The starting design is a helical minibinder of 84 residues that rests its first two helices against a largely helical surface of its target, a Tir chaperone family protein (CesT) from Burkholderiales.

Target sequence: MATDNDSDATVKTFFHALADLLEFPVGDRHCLAAGVPFTGPCDVICRFQITRLEGRLHVRPELILPLDEADIRRIDATRLLAVQQVLQSEMRWLLGHSSEGLLQANPSTWATTPEAVAELLDLGVSLAEMMLELLGPKPSVLTASPTTQ

Starting design: SSAARRRFRLAAVYAVVVIGLLKVNRGGPTEVAREIIEELKERIRELYQMADEETQERLLEFMREEFEENGLEDEFEELEEFLR

The predicted pose of the binder on its target:
Amino acid sequence: MATDNDSDATVKTFFHALADLLEFPVGDRHCLAAGVPFTGPCDVICRFQITRLEGRLHVRPELILPLDEADIRRIDATRLLAVQQVLQSEMRWLLGHSSEGLLQANPSTWATTPEAVAELLDLGVSLAEMMLELLGPKPSVLTASPTTQ
Amino acid sequence: SSAARRRFRLAAVYAVVVIGLLKVNRGGPTEVAREIIEELKERIRELYQMADEETQERLLEFMREEFEENGLEDEFEELEEFLR
């Protein structure tokens, strides 16, 4: 679908308002409108998907969990399915696999206002923190000396 | 403060997820669901204990309403006792 330059002003206005709500530094706000990923709380990588439906912007956040390949392999499958089920049924959030092989979370819904997108991101960050608590590596109680790594 | 509001939101989200797990497991939680519920209850407790008295009251009110709407009054009473 072709986008003319006059409609780009709408995207710029939308993301300018969103950046204000998120209290983004002034020097970084152009990156947000360009869809550049940024780091959120708990080292979660965030970015926004954008689409147009019936001439209106629809935006949703995508969150990539900071779990490496070994972390993901250690997740109990039954536990993962239980978390995935409650996220979907209670929150309408999806937990899936990114193209890079990482765990990715996003809502199944899209928002059409900067305020609603900011709320989705806030919820997503809380869900990501919960998922890291439930699925991530747990610190061992260290009985070992400082010679271990 | 924004940090206090974030902690309240996180505890509220955890509570909603606990409720969801209890609803899905109507015949009693599976071992996995029980483990998750217990972990989330501990996180709620930590966030509750860090909050000031006014925030604690708001969180309890929110959770009571959510549990009661889902027919989980007894489970809320157990949670409230656990938080103290």
């Amino acid at each position: 679908m072709a986008t003319d330059n006059d409609s780009d002003a709408t995207v710029k206005t939308f993301f300018h308002a969103l950046a204000d709500l998120l209290e983004f530094p002034v020097g970084d706000r152009h990156c947000l409108a360009a869809g550049v990923p940024f780091t959120g709380p708990c080292d979660v990588i965030c970015r926004f998907q954008i689409t147009r439906l019936e001439g209106r912007l629809h935006v949703r956040p995508e969150l990539i969990l900071p779990l490496d390949e070994a972390d993901i392999r250690r997740i109990d499958a039954t536990r993962l399915l239980a978390v995935q089920q409650v996220l979907q049924s209670e929150m309408r959030w999806l937990l899936g696999h990114s193209s890079e092989g990482l765990l990715q979370a996003n809502p199944s819904t899209w928002a059409t206002t900067p305020e609603a997108v900011a709320e989705l991101l806030d919820l997503g960050v809380s869900l990501a923190e919960m998922m890291l608590e439930l699925l991530g590596p747990k610190p061992s109680v260290l009985t070992a000396s400082p010679t271990t790594q | 403060s924004s940090a206090a509001r974030r902690r309240f939101r996180l505890a509220a989200v955890y509570a909603v997820v606990v409720i969801g797990l209890l609803k899905v497991n109507r015949g009693g939680p599976t071992e996995v669901a029980r483990e998750i519920i217990e972990e989330l209850k501990e996180r709620i407790r930590e966030l509750y204990q860090m909050a000031d008295e006014e925030t604690q009251e708001r969180l309890l009110e929110f959770m009571r309403e959510e549990f009661e709407e889902n027919g989980l009054e007894d489970e809320f009473e157990e949670l409230e006792e656990f938080l103290r």

All structures and effects on binding described here come from computed models of the complex, not from measurement.

On binder helix 1, Leu10, Val13, Tyr14, Val16, Val17 and Leu21 cover a patch that includes the target's Val86, Met91, Ser126 and Met130. On helix 2, Val32, Ile36 and Leu40 extend the contact to the target's Thr78, Arg79 and Leu134. Salt bridges run from binder to target around this core: Arg6 to Glu129, Lys23 to Glu90, Glu39 to Arg79 and Lys138, and Arg43 to Glu133.

## Trial 1: position 32

With Val32→Thr in helix 2, the modelled interface improves. Both side chains lie against the target's Thr78 and Arg79. Threonine keeps the branched shape of valine and adds a hydroxyl, which may better suit these polar neighbours. This variant becomes the running best.

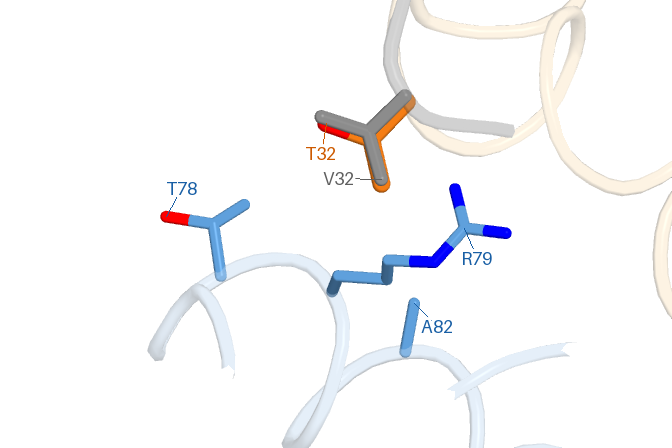
Val32→Thr beside Thr78, Arg79 and Ala82, with the old side chain gray, the new one orange and these target residues blue. The close-ups each come from a single predicted structure, whose polar contacts are dashed; a bond that most other predictions lack is treated as absent in the text.

## Trial 2: positions 32 and 40

Thr32→Asp + Leu40→Lys makes the design far less likely to bind, by the model, which can no longer place it reliably. Leu40 in helix 2 normally meets the target's Met130 and Leu134, where a charge is plausibly costly, but its effect cannot be separated from that of Asp32.

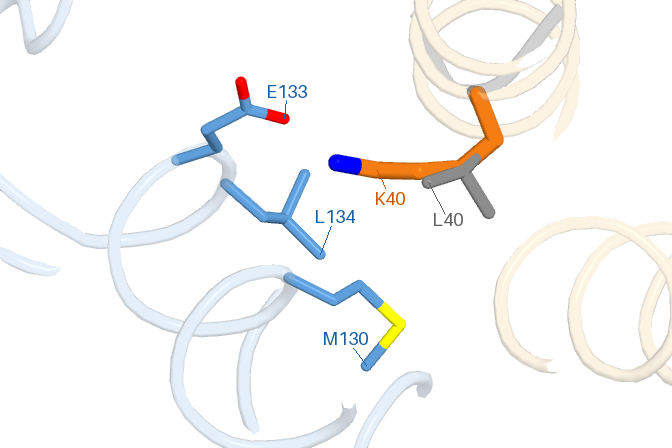
Leu40→Lys with target Met130, Glu133 and Leu134.

## Trial 3: position 13

The predicted effect of Val13→Phe in helix 1 is strongly negative. In the running best, valine fits against the target's Met91, Ser126 and Leu127. The ring reaches Leu123 and Met130 but gives up Ser126, and binder Arg9 loses target Asp122. The added bulk probably disturbs how the helix sits.

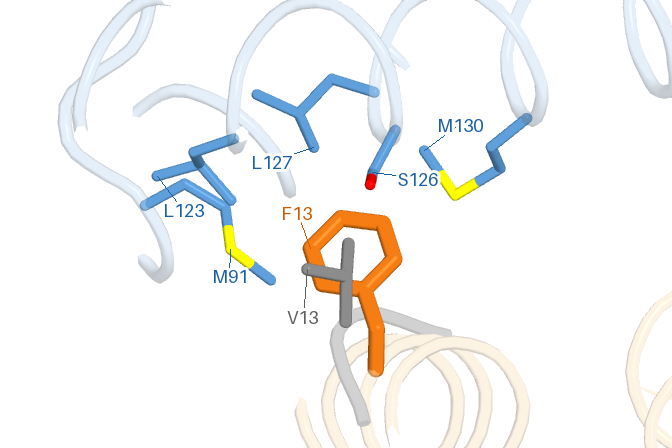
Val13→Phe among target Met91, Leu123, Ser126, Leu127 and Met130.

## Trial 4: position 10

The Leu10→Val variant is predicted to bind much more weakly. Leucine extends from helix 1 onto the target's Ser126 and Glu129, whereas the shorter valine only grazes them. Both are hydrophobic, so reach appears to matter here.

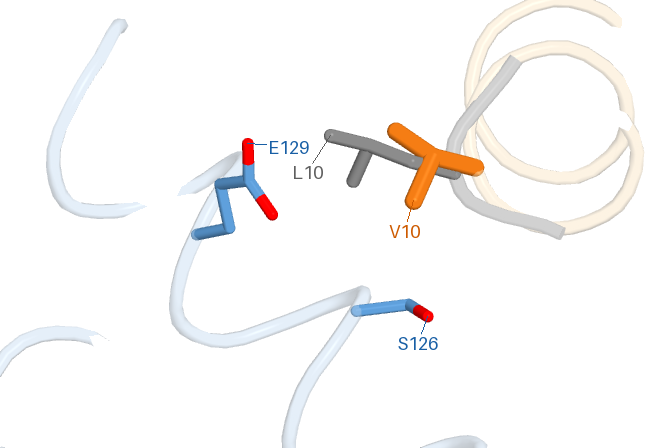
Leu10→Val opposite target Ser126 and Glu129.

## Trial 5: positions 13 and 40

With Val13→Ser + Leu40→Met, the modelled interface deteriorates sharply. Methionine preserves the contacts with target Met130 and Leu134, but the small, polar serine hardly reaches Met91, Ser126 or Leu127. Lost packing at position 13 is the likelier cause, although neither substitution is tested alone.

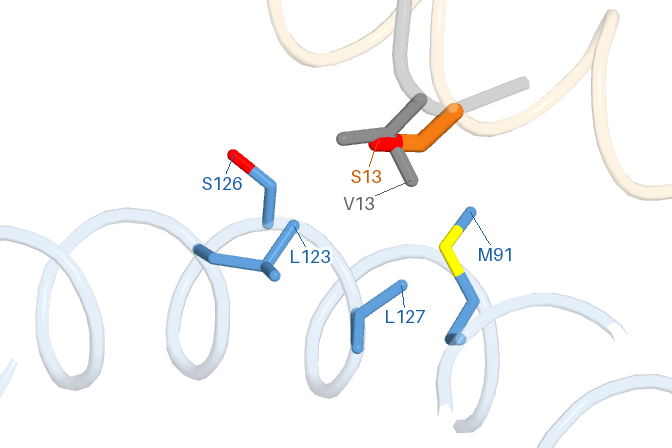
Val13→Ser with target Met91, Leu123, Ser126 and Leu127.

## Trial 6: positions 14 and 16

Tyr14→Lys + Val16→Leu, both in helix 1, is predicted to stabilize the complex. Lysine retains the contact with target Met130 and adds a salt bridge to Glu133, as suits a long aliphatic chain with a charged tip. Leucine, like valine, lies against target Met91. Either may contribute, and both join Thr32 in the running best.

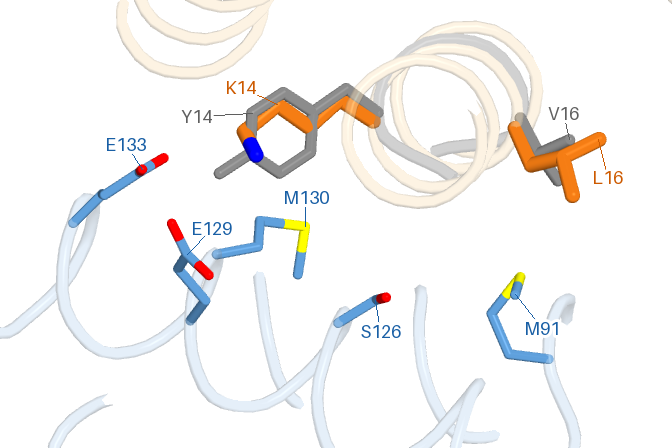
Tyr14→Lys + Val16→Leu near target Met91, Met130 and Glu133.

## Trial 7: position 24

Val24→His leaves predicted binding about the same. This helix 1 valine only brushes the target's Gln85, Ser89 and Glu90, and histidine finds no lasting partner, so little seems to be lost or gained. The running best keeps valine.

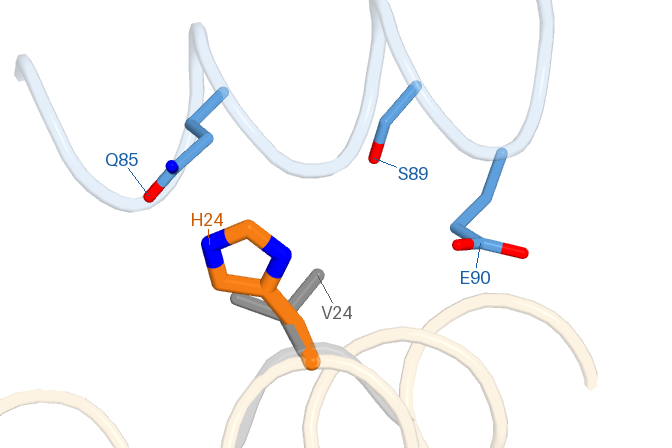
Val24→His near target Gln85, Ser89 and Glu90.

## Trial 8: positions 24 and 56

The predicted effect of Val24→His + Gln56→Arg is neutral, and neither is retained. Histidine skims the target's Ser89 and Glu90, while position 56 in helix 3 has no persistent target contact with either side chain.

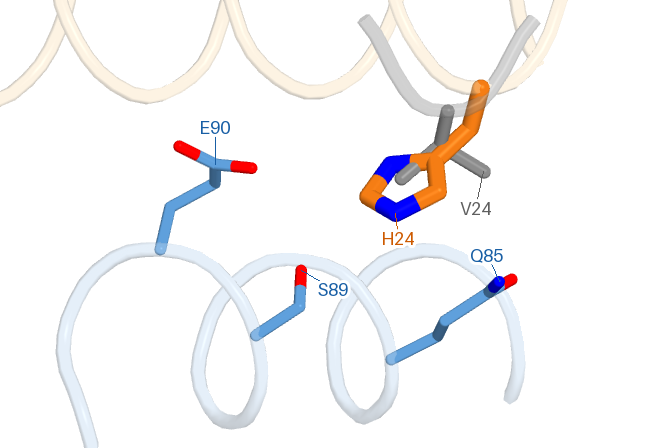
Val24→His alongside target Gln85, Ser89 and Glu90.

## Trial 9: position 2

Ser2→Lys makes no clear difference to predicted binding and is not kept. Where serine has no regular partner, lysine forms a salt bridge with the target's Glu23. At the tip of helix 1, such a pair may be too exposed or mobile to add much.

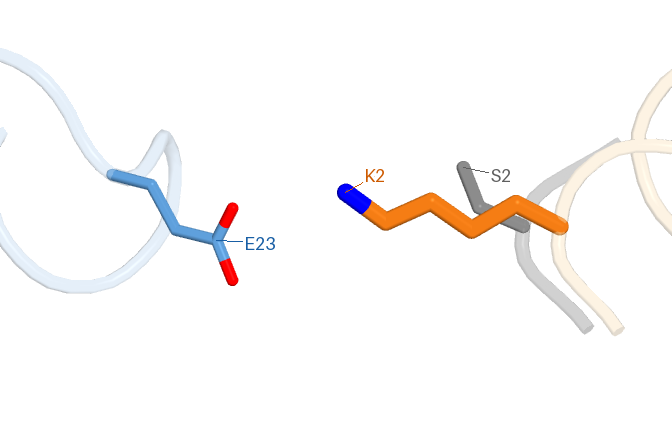
Ser2→Lys with target Glu23.

## Trial 10: positions 24 and 76

With Val24→His + Phe76→Tyr, the design is about as likely to bind, by the model. Histidine now rests on target Gln85, apparently to little effect, and position 76 in helix 4 stays out of the interface. The running best stands.

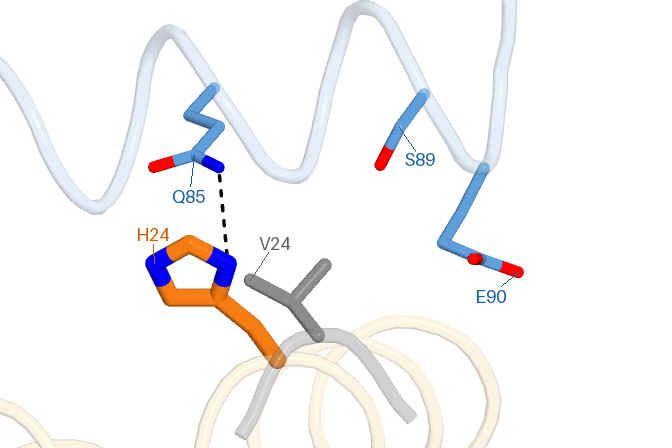
Val24→His facing target Gln85, Ser89 and Glu90.

## Trial 11: position 73

Glu73→Gly in helix 4 has essentially no predicted effect and is not carried forward. Neither residue engages the target. Elsewhere, binder Lys14 loses its packing against target Met130 without an evident penalty.

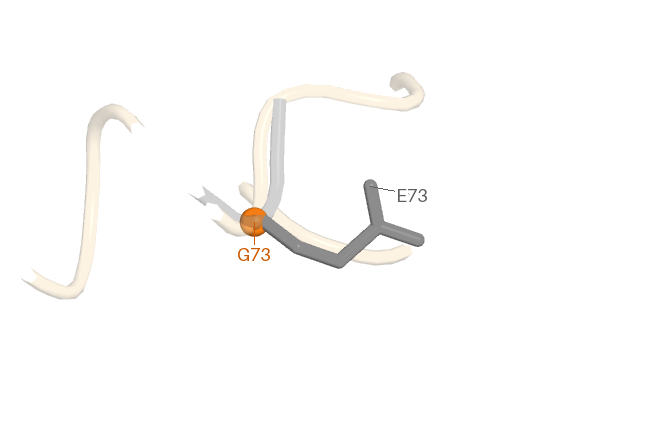
Glu73→Gly, with no target residue close enough to draw.

## Trial 12: positions 24 and 69

Predicted binding holds level with Val24→His + Glu69→Ala, so the running best stays. Histidine both lies against target Gln85 and hydrogen-bonds to it, while position 69 in helix 3 remains uninvolved. The new bond may merely replace one with water.

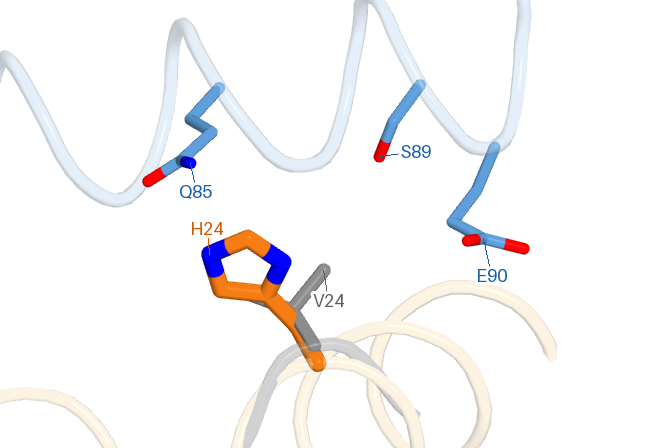
Val24→His beside target Gln85, Ser89 and Glu90.

## Trial 13: positions 36 and 39

Ile36→Ala + Glu39→Ile in helix 2 is predicted to destabilize the complex substantially. Alanine scarcely reaches the target's Arg79 and Leu134, and Ile39 keeps Leu134 but forfeits the salt bridges to Arg79 and Lys138. The binder shifts: its Lys14 takes over target Glu129 from Arg6, while its Arg9 and Val17 lose Asp122 and Val86, respectively. These helix 2 contacts thus seem to help position helix 1 too.

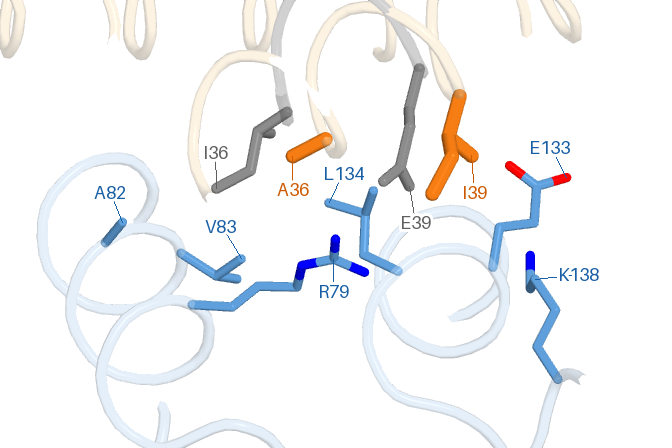
Ile36→Ala + Glu39→Ile amid target residues including Arg79, Leu134 and Lys138.

## Trial 14: position 52

Asp52→Ser leaves the modelled interface much as it is and is not adopted. This loop position holds no consistent contact with the target before or after.

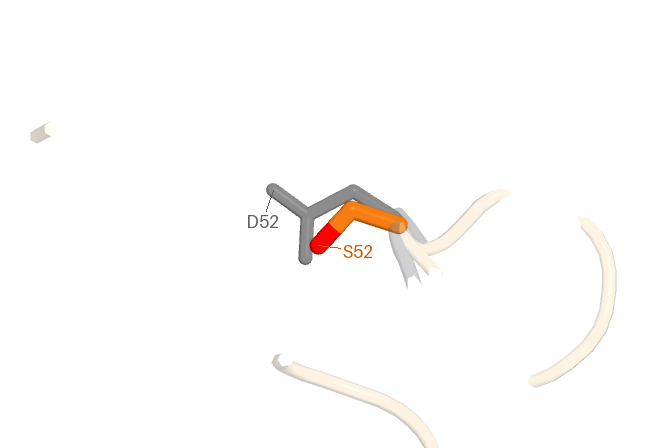
Asp52→Ser, with no target residue near enough to show.

## Trial 15: position 24

The Val24→Lys variant is predicted to bind about as tightly as the running best. Lysine settles against target Gln85, but, as with histidine, closer contact at this edge brings no evident benefit. Valine remains.

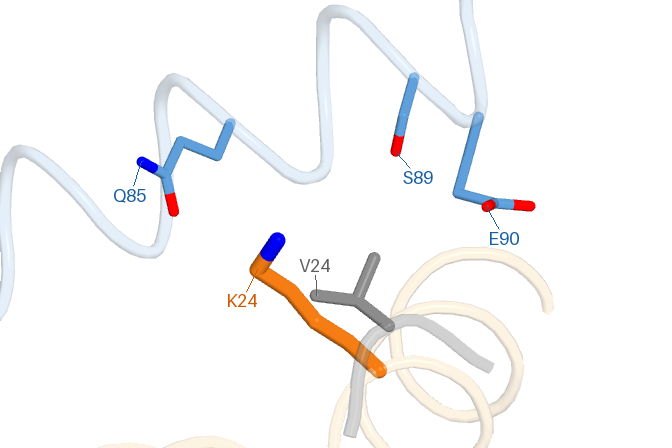
Val24→Lys near target Gln85, Ser89 and Glu90.

## Trial 16: position 39

For Glu39→Lys, the predicted effect is strongly negative, and no dependable binding arrangement emerges. The reversal removes the acidic partner of target Arg79 and Lys138 and would set a positive charge beside both. Lost attraction and added repulsion probably act together.

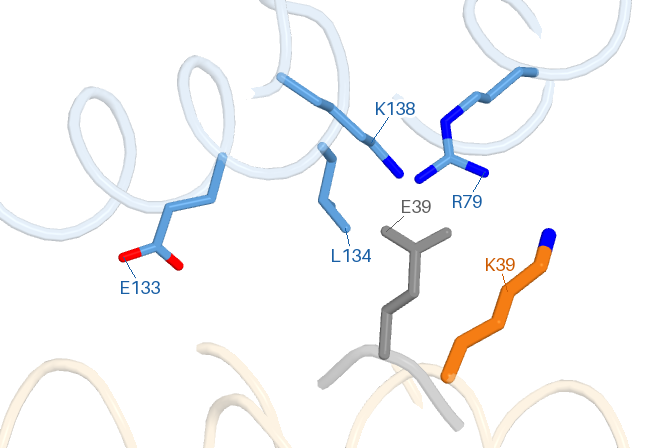
Glu39→Lys laid onto the earlier design's pose, with target Arg79, Glu133, Leu134 and Lys138.

## Trial 17: positions 9 and 10

With Arg9→Glu + Leu10→Ile in helix 1, the modelled interface deteriorates markedly. Position 9 leaves target Asp122 and only grazes Ser126, while isoleucine keeps Glu129 but loses Ser126. Binder Lys14 also loses target Met130, though Lys23 gains packing against Glu90. Repulsion from Asp122 and the poorer fit of a β-branched residue, echoing Val10, may both contribute.

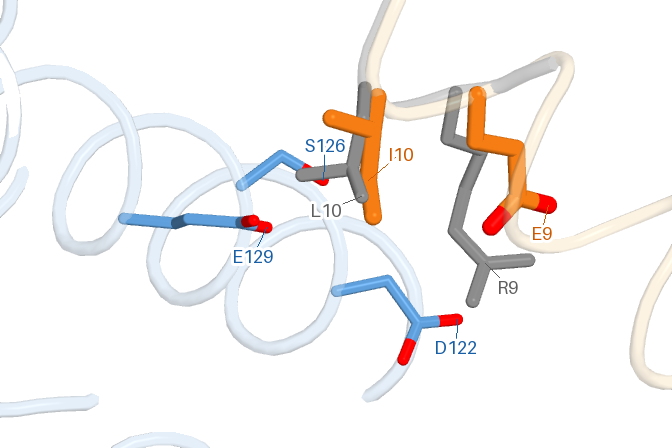
Arg9→Glu + Leu10→Ile opposite target Asp122, Ser126 and Glu129.

## Trial 18: positions 23 and 39

Lys23→Phe + Glu39→Gly leaves the design far less likely to bind, by the model, and its placement becomes uncertain. Neither replacement can form the original salt bridges, from helix 1 to target Glu90 and from helix 2 to Arg79 and Lys138. Their loss is a plausible cause, with the share of each unresolved.

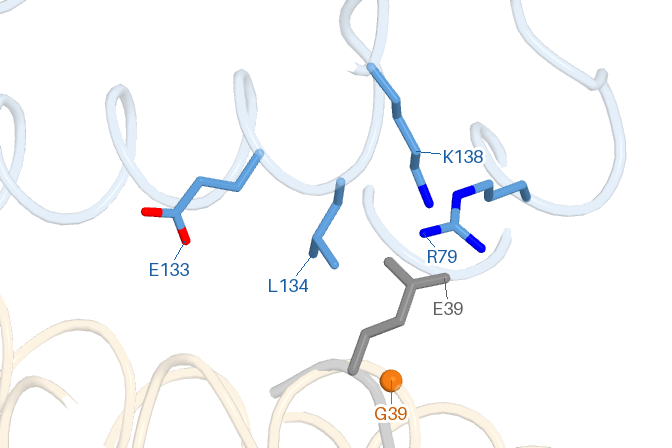
Glu39→Gly laid onto the earlier design's pose, with target Arg79, Glu133, Leu134 and Lys138.

## The final design and the target's preferences

The best design overall carries Tyr14→Lys + Val16→Leu + Val32→Thr. Its interface is modelled with confidence, and it is predicted to bind much more tightly than the starting design.

Final design: SSAARRRFRLAAVKALVVIGLLKVNRGGPTETAREIIEELKERIRELYQMADEETQERLLEFMREEFEENGLEDEFEELEEFLR

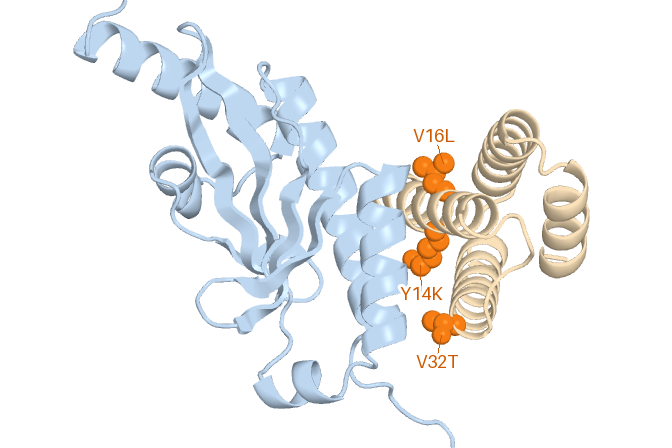
The final complex, with the target pale blue, the binder pale orange and the substituted side chains as orange spheres.

The predictions favor a closely fitted hydrophobic core. On the binder, this means leucine rather than a β-branched residue at position 10, and valine at 13 rather than a bulky ring or, probably, a small polar group. Val17, Leu21, Ile36 and Leu40 complete the cover over target Val86, Met130 and Leu134. Threonine is favored at binder position 32, and Lys14 and Leu16 are favored as a pair.

Around the core, the predictions favor complementary charges, most clearly glutamate at binder position 39 facing target Arg79 and Lys138; every variant lacking it fares far worse. Basic residues at 6, 14, 23 and 43 meet the target's glutamates. Acids at 9 or 32, lysine at 40, alanine at 36 and phenylalanine at 23 look best avoided, though that evidence comes only from paired substitutions. The substitutions tried at peripheral positions 2 and 24, and away from the interface, offer no clear predicted gain.